Designing a nanobody against an archaeal BolA family protein

The target is a BolA family transcriptional regulator from Candidatus Woesearchaeota, or possibly one domain of it. The site combines a helical surface, the loops beside it and the edge of a sheet.

Target sequence: MMELFEKIKTKIESTLCDSFVEVRNERSQHVGHSAGGAHVGIKVIYEGFKDKTIVEQHQMIYRILKDEMKTEIHSLQIETKVN

Starting nanobody: EVQLVESGGGLVQAGGSLRLSCAASGRTFRDYQMGWFRQAPGKERTFVARIIFDDDFTYYADSVKGRFTISRDNAKNTVYLQMNSLKPEDTAIYYCAAVEITGSFDDIEYWGQGTQVTVSS

The predicted pose of the binder on its target:
Amino acid sequence: MMELFEKIKTKIESTLCDSFVEVRNERSQHVGHSAGGAHVGIKVIYEGFKDKTIVEQHQMIYRILKDEMKTEIHSLQIETKVN
Amino acid sequence: EVQLVESGGGLVQAGGSLRLSCAASGRTFRDYQMGWFRQAPGKERTFVARIIFDDDFTYYADSVKGRFTISRDNAKNTVYLQMNSLKPEDTAIYYCAAVEITGSFDDIEYWGQGTQVTVSS
């Protein structure tokens, strides 16, 4: 869990230079019986979002984490901001 | 508002194949994550497959990996579930699901009515 969160944070920050990234556990008490992977919340503050739609901003994050979404991340909740 | 209508369910022998379709109406389809869930008799509804943007962003429950393929056609506002090598354990009502890209797949916004899939041995 903590190793995954550090990996996520590092991967986003190294790809999006000068971004600020918070990673949190979004564990749901209502998760069903398919309990594989982590429930992750991510807040990303990044100036490069300035000319992008919110969907494009989220797509940038999903693209960075594409491999982790296959196995390690069960659900991802993303919050994006421009400074 | 989004409305979801499933089709393509039916009775099939084990080892067979079915293709489910989910037609979406309403707002811009491409702004939604789409997925399939299923509910076997007496069981909770469980995740099957999810597609966010395109075929590069597809995700599957372990029980269906390698057998099921989710895809979407944004021009037709339709998501598909190709189900191959079907097993009796796949018998369930299959539900189409949608949530905005900015939302969480833990909190589905729209559900279809469901389509029955029955796999006989």

Numbering runs sequentially along each chain and follows no antibody scheme. All structures here are computed, as is every rise or fall in binding, and no experiment has checked them.

At the start, the binder's CDR2 loop lies along the target's Gln59, Tyr62, Arg63, Met69 and Lys70. Its CDR3 reaches the target's Ile54, Val55 and His58 on the helix and His39, Ser75 and Gln77 on the sheet. Every change is made in the binder, and each design is built on and compared with the current lead, initially the starting nanobody.

What happens with p.Arg50Ser + p.Phe53Met + p.Thr58Asn + p.Asp106Gln? Prediction: the design ranks worse and cannot be placed reliably on the target. In the lead, Arg50 grazes the site, Phe53 rests against the target's Gln59 and Tyr62, Thr58 makes a backbone hydrogen bond with target Lys70, and Asp106 hydrogen-bonds to target His39 and Ser75. Two charges and an aromatic ring go at once, so no single change can be blamed.

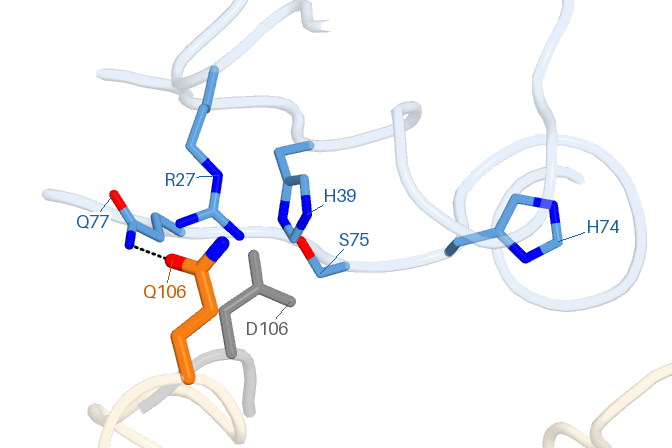
The p.Asp106Gln change near target His39, His74 and Ser75, with the old side chain gray, the new one orange and target residues blue. Only one of the repeated predictions is pictured each time, with dashes for its possible hydrogen bonds; the text counts only contacts that most of the models share.

How does p.Tyr59Val + p.Thr102Glu fare? Prediction: it ranks worse, with an uncertain binding mode. Binder Tyr59 lies against the target's Met69 and Lys70, and Thr102 against its Ile54 and His58. Valine has much less reach than tyrosine, and glutamate brings a charge toward a partly hydrophobic patch. Either could be costly.

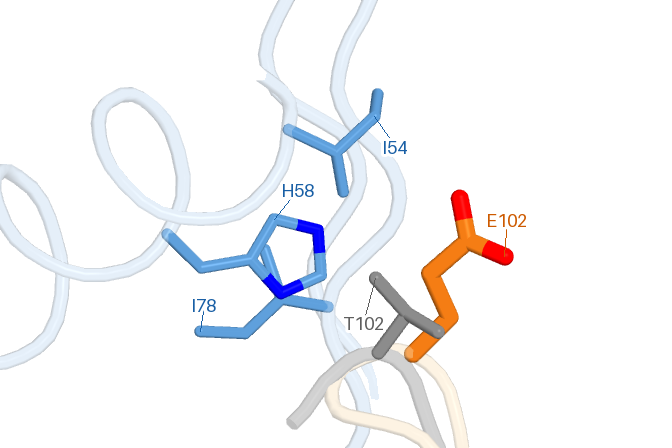
The p.Thr102Glu change beside target Ile54, His58 and Ile78.

What does p.Asp56Trp do at the rim of CDR2? Prediction: the ranking is worse, and no dependable complex emerges. Asp56 only brushes the target's Lys66 and Lys70, but charges can attract without close contact. Tryptophan may lose that attraction, or be too bulky here.

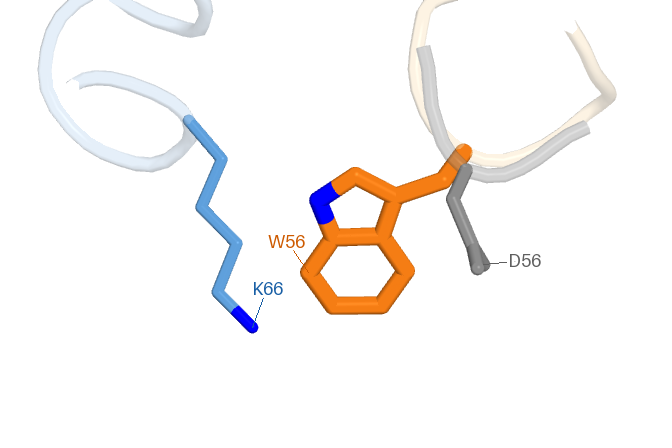
The p.Asp56Trp change beside target Lys66.

Where does p.Arg50Pro + p.Tyr59Phe + p.Ile101Val + p.Asp106Glu land? Prediction: it ranks far worse, with no trustworthy placement. Position 59 loses its hydroxyl, Ile101 is shortened where it meets target Val55, and the acid that bonds to target His39 and Ser75 is lengthened. Proline could also distort the backbone at the base of CDR2. These effects cannot be separated.

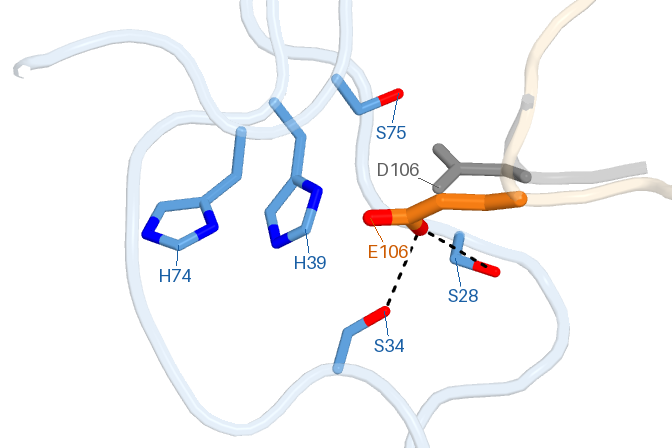
The p.Asp106Glu change near target His39, His74 and Ser75.

Does p.Thr58Ser make a difference? Prediction: the design ranks about the same, and the lead stays. The backbone hydrogen bond with target Lys70 fades to a glancing contact, which suggests that neither that bond nor threonine's methyl group contributes much.

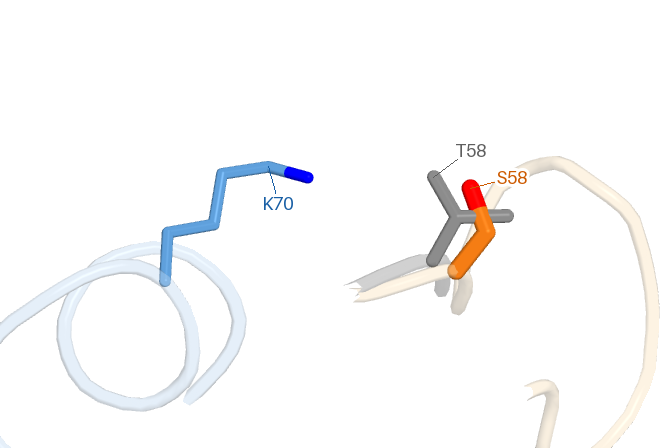
The p.Thr58Ser change beside target Lys70.

And p.Phe53Ile + p.Thr58Ser together? Prediction: the ranking is essentially unchanged, so neither is kept. Ser58 again only skims target Lys70. Ile53 keeps target Gln59 but trades Tyr62 for Arg63, and binder Phe57 also leaves Tyr62. In return, binder Ile101 reaches the target's Gln59 and Tyr62, and binder Tyr59 bonds to the backbone of target Lys66. Gains and losses appear to cancel.

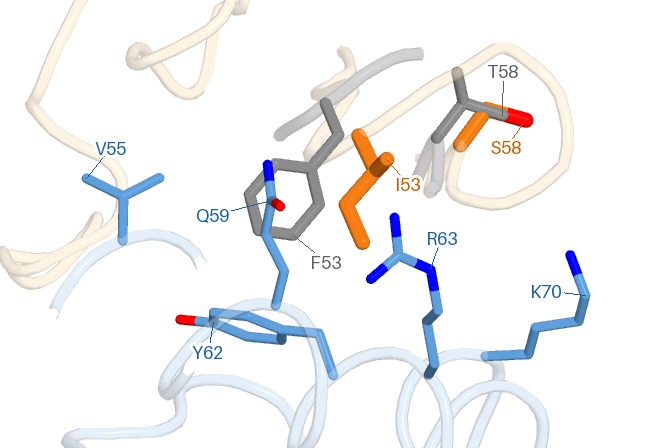
The p.Phe53Ile and p.Thr58Ser changes with target Gln59, Tyr62, Arg63 and Lys70.

What follows from p.Phe57Val in CDR2? Prediction: this design ranks better and becomes the current lead. The ring rested on the target's Tyr62 and Arg63, whereas valine only grazes Lys66, Met69 and Lys70. The nanobody settles differently, however. Its Gln33 hydrogen-bonds to target Tyr62, its framework Phe47 meets target His74, and its Arg50 bonds to the backbone of target Met69, although binder Tyr59 lets go of that methionine. The benefit probably comes from this repositioning more than from valine's own contacts.

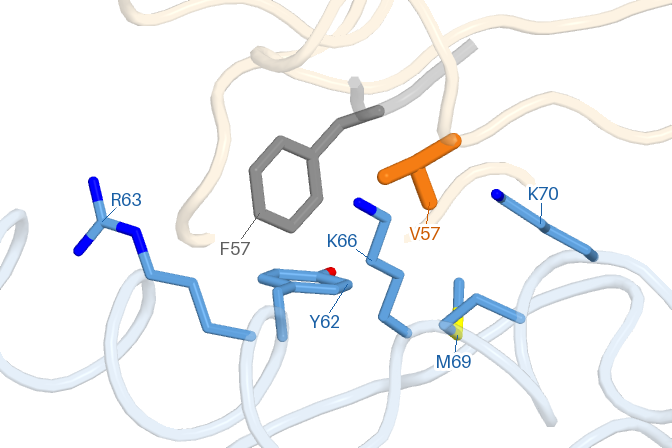
The p.Phe57Val change among target Tyr62, Arg63, Lys66, Met69 and Lys70.

What about adding a hydroxyl with p.Phe53Tyr? Prediction: it ranks worse. The new ring keeps target Gln59 but loses Tyr62, and binder Gln33 loses its hydrogen bond to that same tyrosine. With these neighbours, the hydroxyl seems to unsettle the fit around target Tyr62.

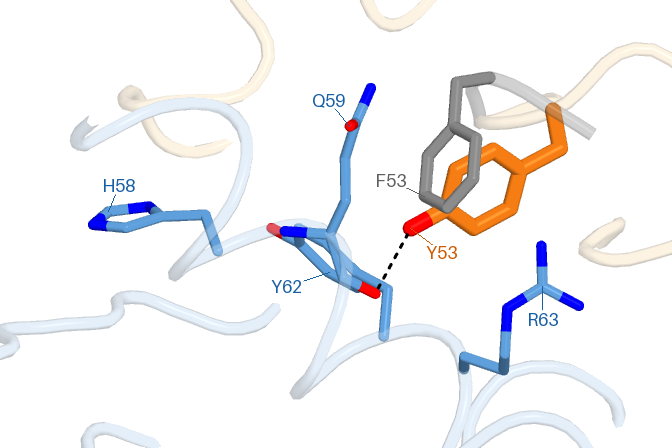
The p.Phe53Tyr change near target Gln59, Tyr62 and Arg63.

How does the lead respond to p.Arg50Ile + p.Ile52Leu + p.Thr58Pro + p.Ile101Val? Prediction: the result ranks far worse, and its docking is unresolved. Arg50 now hydrogen-bonds to the target backbone at Met69, Ile73 and His74, which an isoleucine side chain cannot do. Ile52 and Ile101, both against target Tyr62, change shape, and proline constrains the backbone near target Lys70. Any of these could contribute.

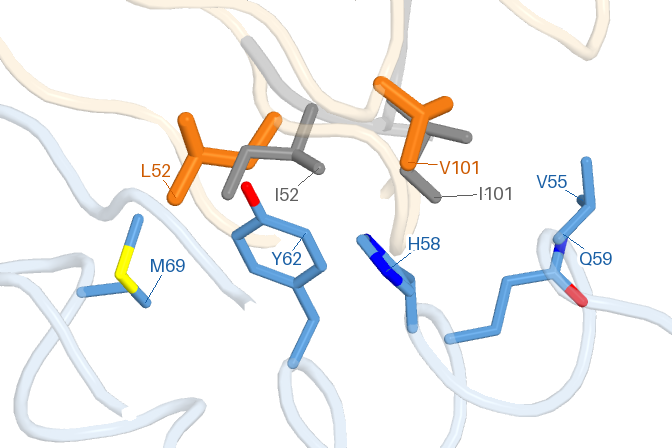
The p.Ile101Val and p.Ile52Leu changes, overlaid on the earlier design's pose, near target Val55, Gln59, Tyr62 and Met69.

What does p.Asp106Glu do on its own? Prediction: it ranks far worse, leaving no credible binding mode. Aspartate sits against target His39 and hydrogen-bonds to it and to Ser75. Glutamate has the same charge and one more methylene, so the likely problem is length: the carboxylate may no longer fit among its partners.

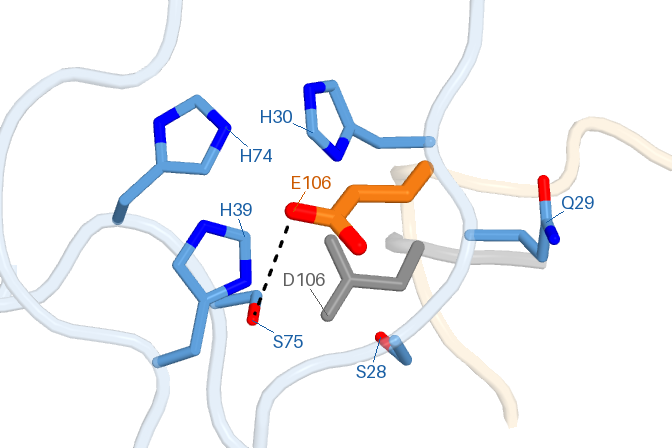
The p.Asp106Glu change near target His30, His39, His74 and Ser75.

What comes of p.Arg30Ser + p.Asp31Asn + p.Gln33Met + p.Phe53Tyr? Prediction: the combination ranks better, and all four changes pass into the current lead. In CDR1, position 30 has no lasting contact before or after. Asn31 moves closer to target Val55 than aspartate did and hydrogen-bonds to target Gln59, while Met33 gives up the bond to target Tyr62 for a light touch. Tyr53 now holds both Gln59 and Tyr62 of the target. Since that tyrosine ranked worse alone, its effect seems to depend on its neighbours, though no one change can take the credit.

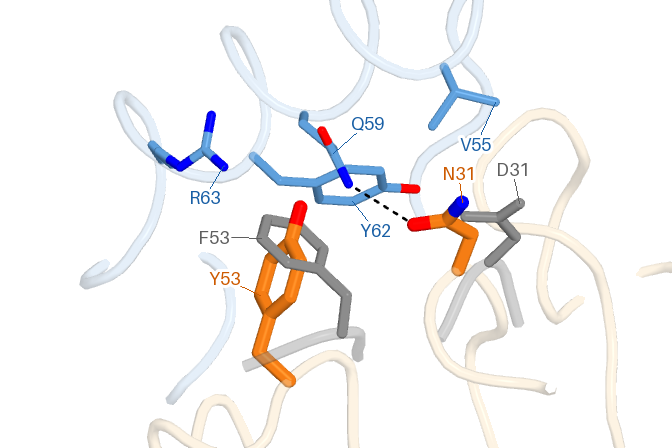
The p.Phe53Tyr and p.Asp31Asn changes with target Val55, Gln59, Tyr62 and Arg63.

How does p.Arg50Glu + p.Tyr53Phe + p.Thr58Glu + p.Tyr59Gln compare? Prediction: far worse in rank, with no convincing fit to the target. Glutamate cannot donate Arg50's hydrogen bonds and would likely be repelled by backbone carbonyls. Glutamine removes the Tyr59 ring, which by now lies along the target's Lys70, Thr71, Ile73 and His74 and bonds to its Gly37 backbone. Both are plausible causes, but the lost hydroxyl at 53 and new charge at 58 are not excluded.

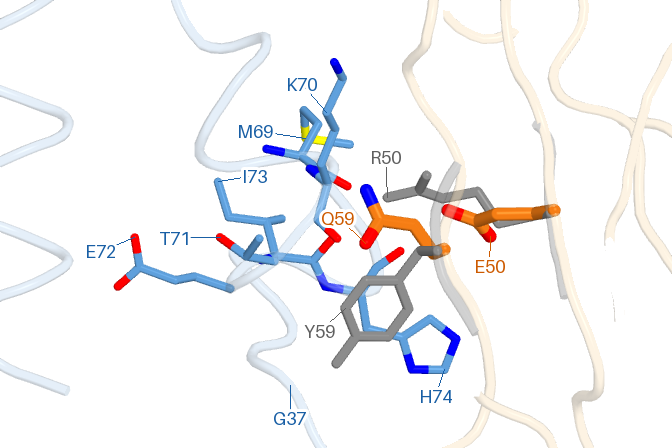
The p.Tyr59Gln and p.Arg50Glu changes, overlaid on the earlier design's pose, near target Gly37, Met69, Lys70, Ile73 and His74.

What is the effect of p.Val57Phe + p.Glu100Phe? Prediction: the pair ranks better and is carried forward as the current lead. Valine lay against target Met69, while the restored ring spans Tyr62, Arg63, Lys66 and Met69. In CDR3, Phe100 covers target Val55, where glutamate had no stable partner. Binder Asp55 also gains a backbone hydrogen bond with target Lys70, and binder Ser104 bonds to target Ser75. Burying more nonpolar surface plausibly helps, but the two rings' contributions are not separated. Removing Phe57 helped earlier, so the surrounding sequence may matter here too.

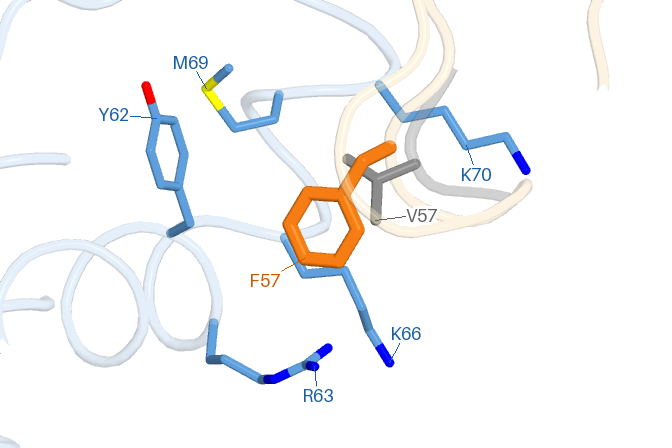
The p.Val57Phe change among target Tyr62, Arg63, Lys66 and Met69.

Does p.Met33Val in CDR1 matter? Prediction: the design ranks far worse. Methionine's faint contact with target Tyr62 disappears, as does the bond from binder Ser104 to target Ser75. That seems too little to explain the drop. A short, branched side chain may support the neighbouring loops less well than a longer one.

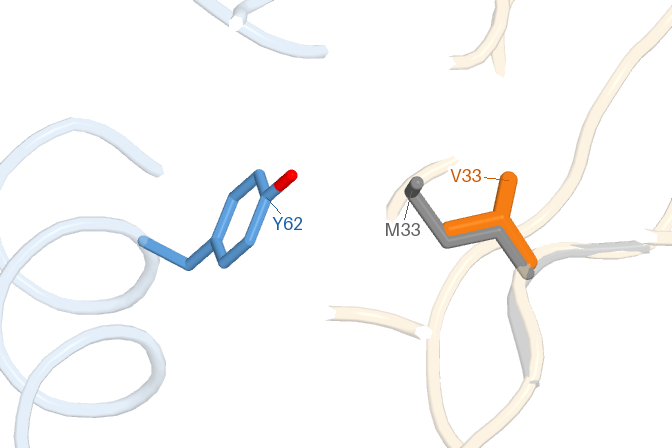
The p.Met33Val change near target Tyr62.

What happens when p.Thr58Pro is made alone? Prediction: its rank is far worse. Both residues merely skim the target's Met69 and Lys70, but binder Asp55 loses its backbone bond with Lys70. Serine was tolerated here earlier, so the likely cause is proline's rigid backbone and missing amide hydrogen disturbing CDR2.

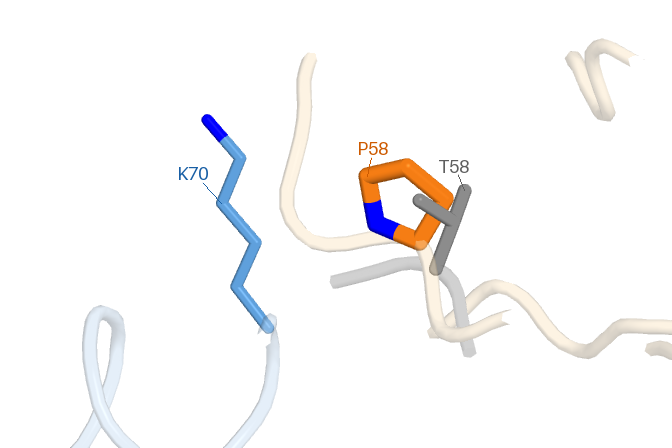
The p.Thr58Pro change beside target Lys70.

How does a hydrophobic side chain from p.Asn31Ile fare? Prediction: it ranks worse. In this lead Asn31 only grazes target Val55, and isoleucine does the same. The contacts do not explain the result, although an exposed position may simply suit a polar residue.

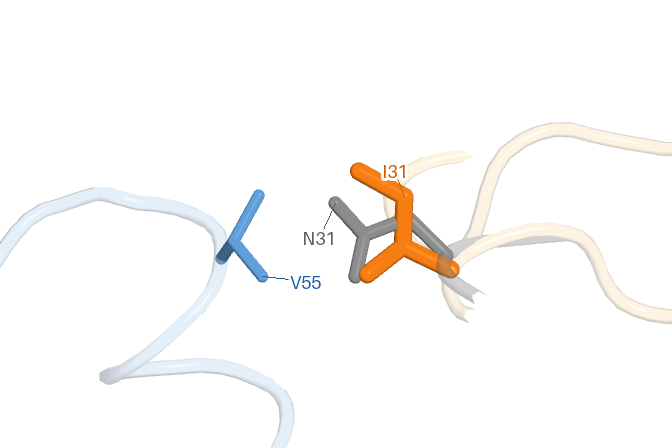
The p.Asn31Ile change beside target Val55.

Where does p.Met33Leu + p.Phe57Gln + p.Thr58Glu + p.Tyr59Phe rank? Prediction: worse than the lead. Leu33 and Glu58 keep their predecessors' light contacts, but Gln57 retains only target Lys66. Phe59 still lies along the target's loops, without the hydroxyl that could bond to the Gly36 and Gly37 backbone. Binder Asp55 and Asp56 also release target Lys70 and Lys66, respectively. New contacts from binder Ile52, Tyr53 and Ile101 to target Met69, Arg63 and His58 apparently fail to compensate.

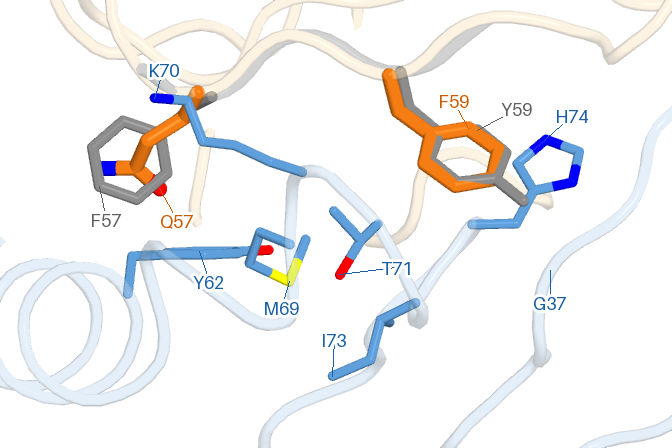
The p.Tyr59Phe and p.Phe57Gln changes with target Gly37, Tyr62, Met69, Lys70 and His74.

What does exchanging one positive residue for another, p.Arg50Lys, do? Prediction: the design ranks far worse. Arginine bonds to the target backbone at Met69, Ile73 and His74, whereas lysine keeps only His74. The nanobody moves, and despite some new packing, its Tyr53, Asp55 and Asp56 lose target Tyr62, Lys70 and Lys66, respectively. The loop seems to need arginine's broad guanidinium group, which can bridge carbonyls that lysine's amine cannot.

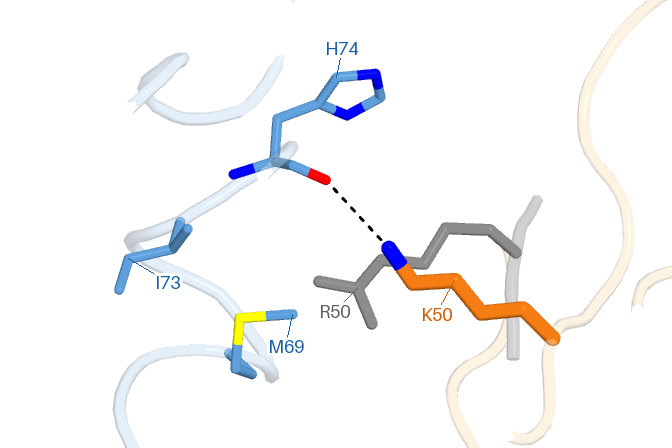
The p.Arg50Lys change beside target Met69, Ile73 and His74.

How does p.Tyr53Leu + p.Asp56Ala + p.Phe57Leu + p.Asp106Gly turn out? Prediction: it ranks worse. Leu53 trades target Tyr62 for Arg63, Ala56 leaves target Lys66, and Leu57 loses target Arg63. Gly106 gives up the hydrogen bonds to target His39 and Ser75, and binder Asp55 loses its bond with target Lys70. Added contacts from binder Met33 and Ile101 seem insufficient to offset this. The complex still forms in the model, hinting that an empty space at 106 is less disruptive than an overlong side chain.

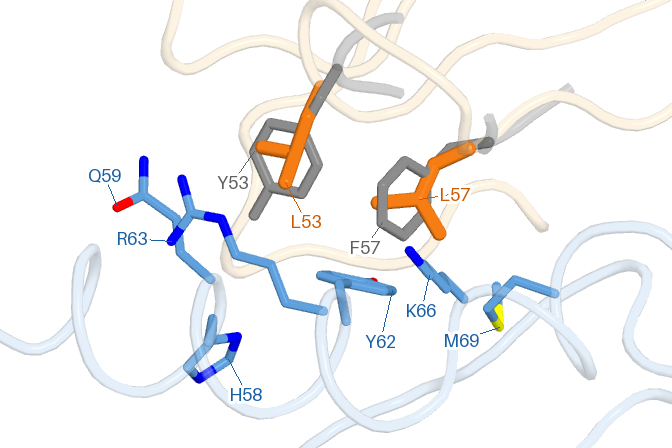
The p.Phe57Leu and p.Tyr53Leu changes with target Gln59, Tyr62, Arg63, Lys66 and Met69.

The best design overall carries p.Arg30Ser + p.Asp31Asn + p.Gln33Met + p.Phe53Tyr + p.Glu100Phe, with position 57 back at its original phenylalanine. It ranks far better than the start in predicted binding, and its interface is modelled with confidence.

Final nanobody: EVQLVESGGGLVQAGGSLRLSCAASGRTFSNYMMGWFRQAPGKERTFVARIIYDDDFTYYADSVKGRFTISRDNAKNTVYLQMNSLKPEDTAIYYCAAVFITGSFDDIEYWGQGTQVTVSS

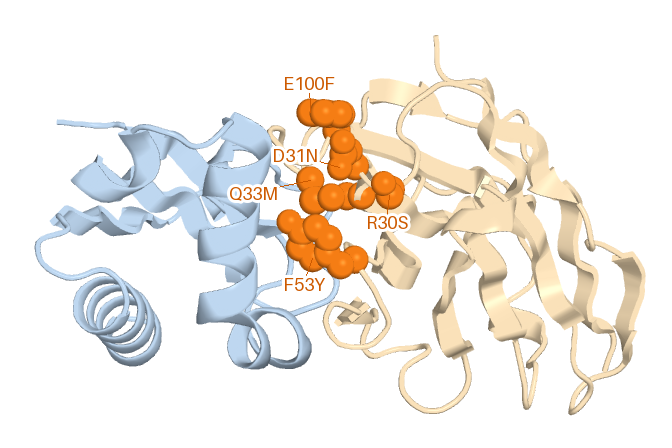
The whole final complex, with the target pale blue, the binder pale orange and side chains that differ from the start as orange spheres.

What, then, does this target want? On its helical surface, the predictions favor aromatic and hydrophobic cover. Binder Ile52, Tyr53, Phe57 and Ile101 surround target Tyr62, Phe100 and Ile101 cover target Val55, and Thr102 meets target Ile54 and His58. The preferred residues at 53 and 57 appear to depend on the rest of the binder.

At the target's loops and sheet, the predictions favor polar groups of the right shape and length. The clearest cases are binder Arg50, bonding to the backbone of Met69, Ile73 and His74, and binder Asp106, bonding to His39 and Ser75. Binder Tyr59 and Ser104 add bonds to the target's Gly36–Gly37 backbone and Ser75, and framework Phe47 rests on target Ala35 and His74, though none of these was tested alone.

Around the edge, the predictions favor aspartate over tryptophan at binder position 56, near the target's lysines, asparagine over isoleucine at 31, and methionine over valine at 33. They argue against proline at 58, lysine at 50 and glutamate at 106, the last two showing that a matching charge does not guarantee a matching fit.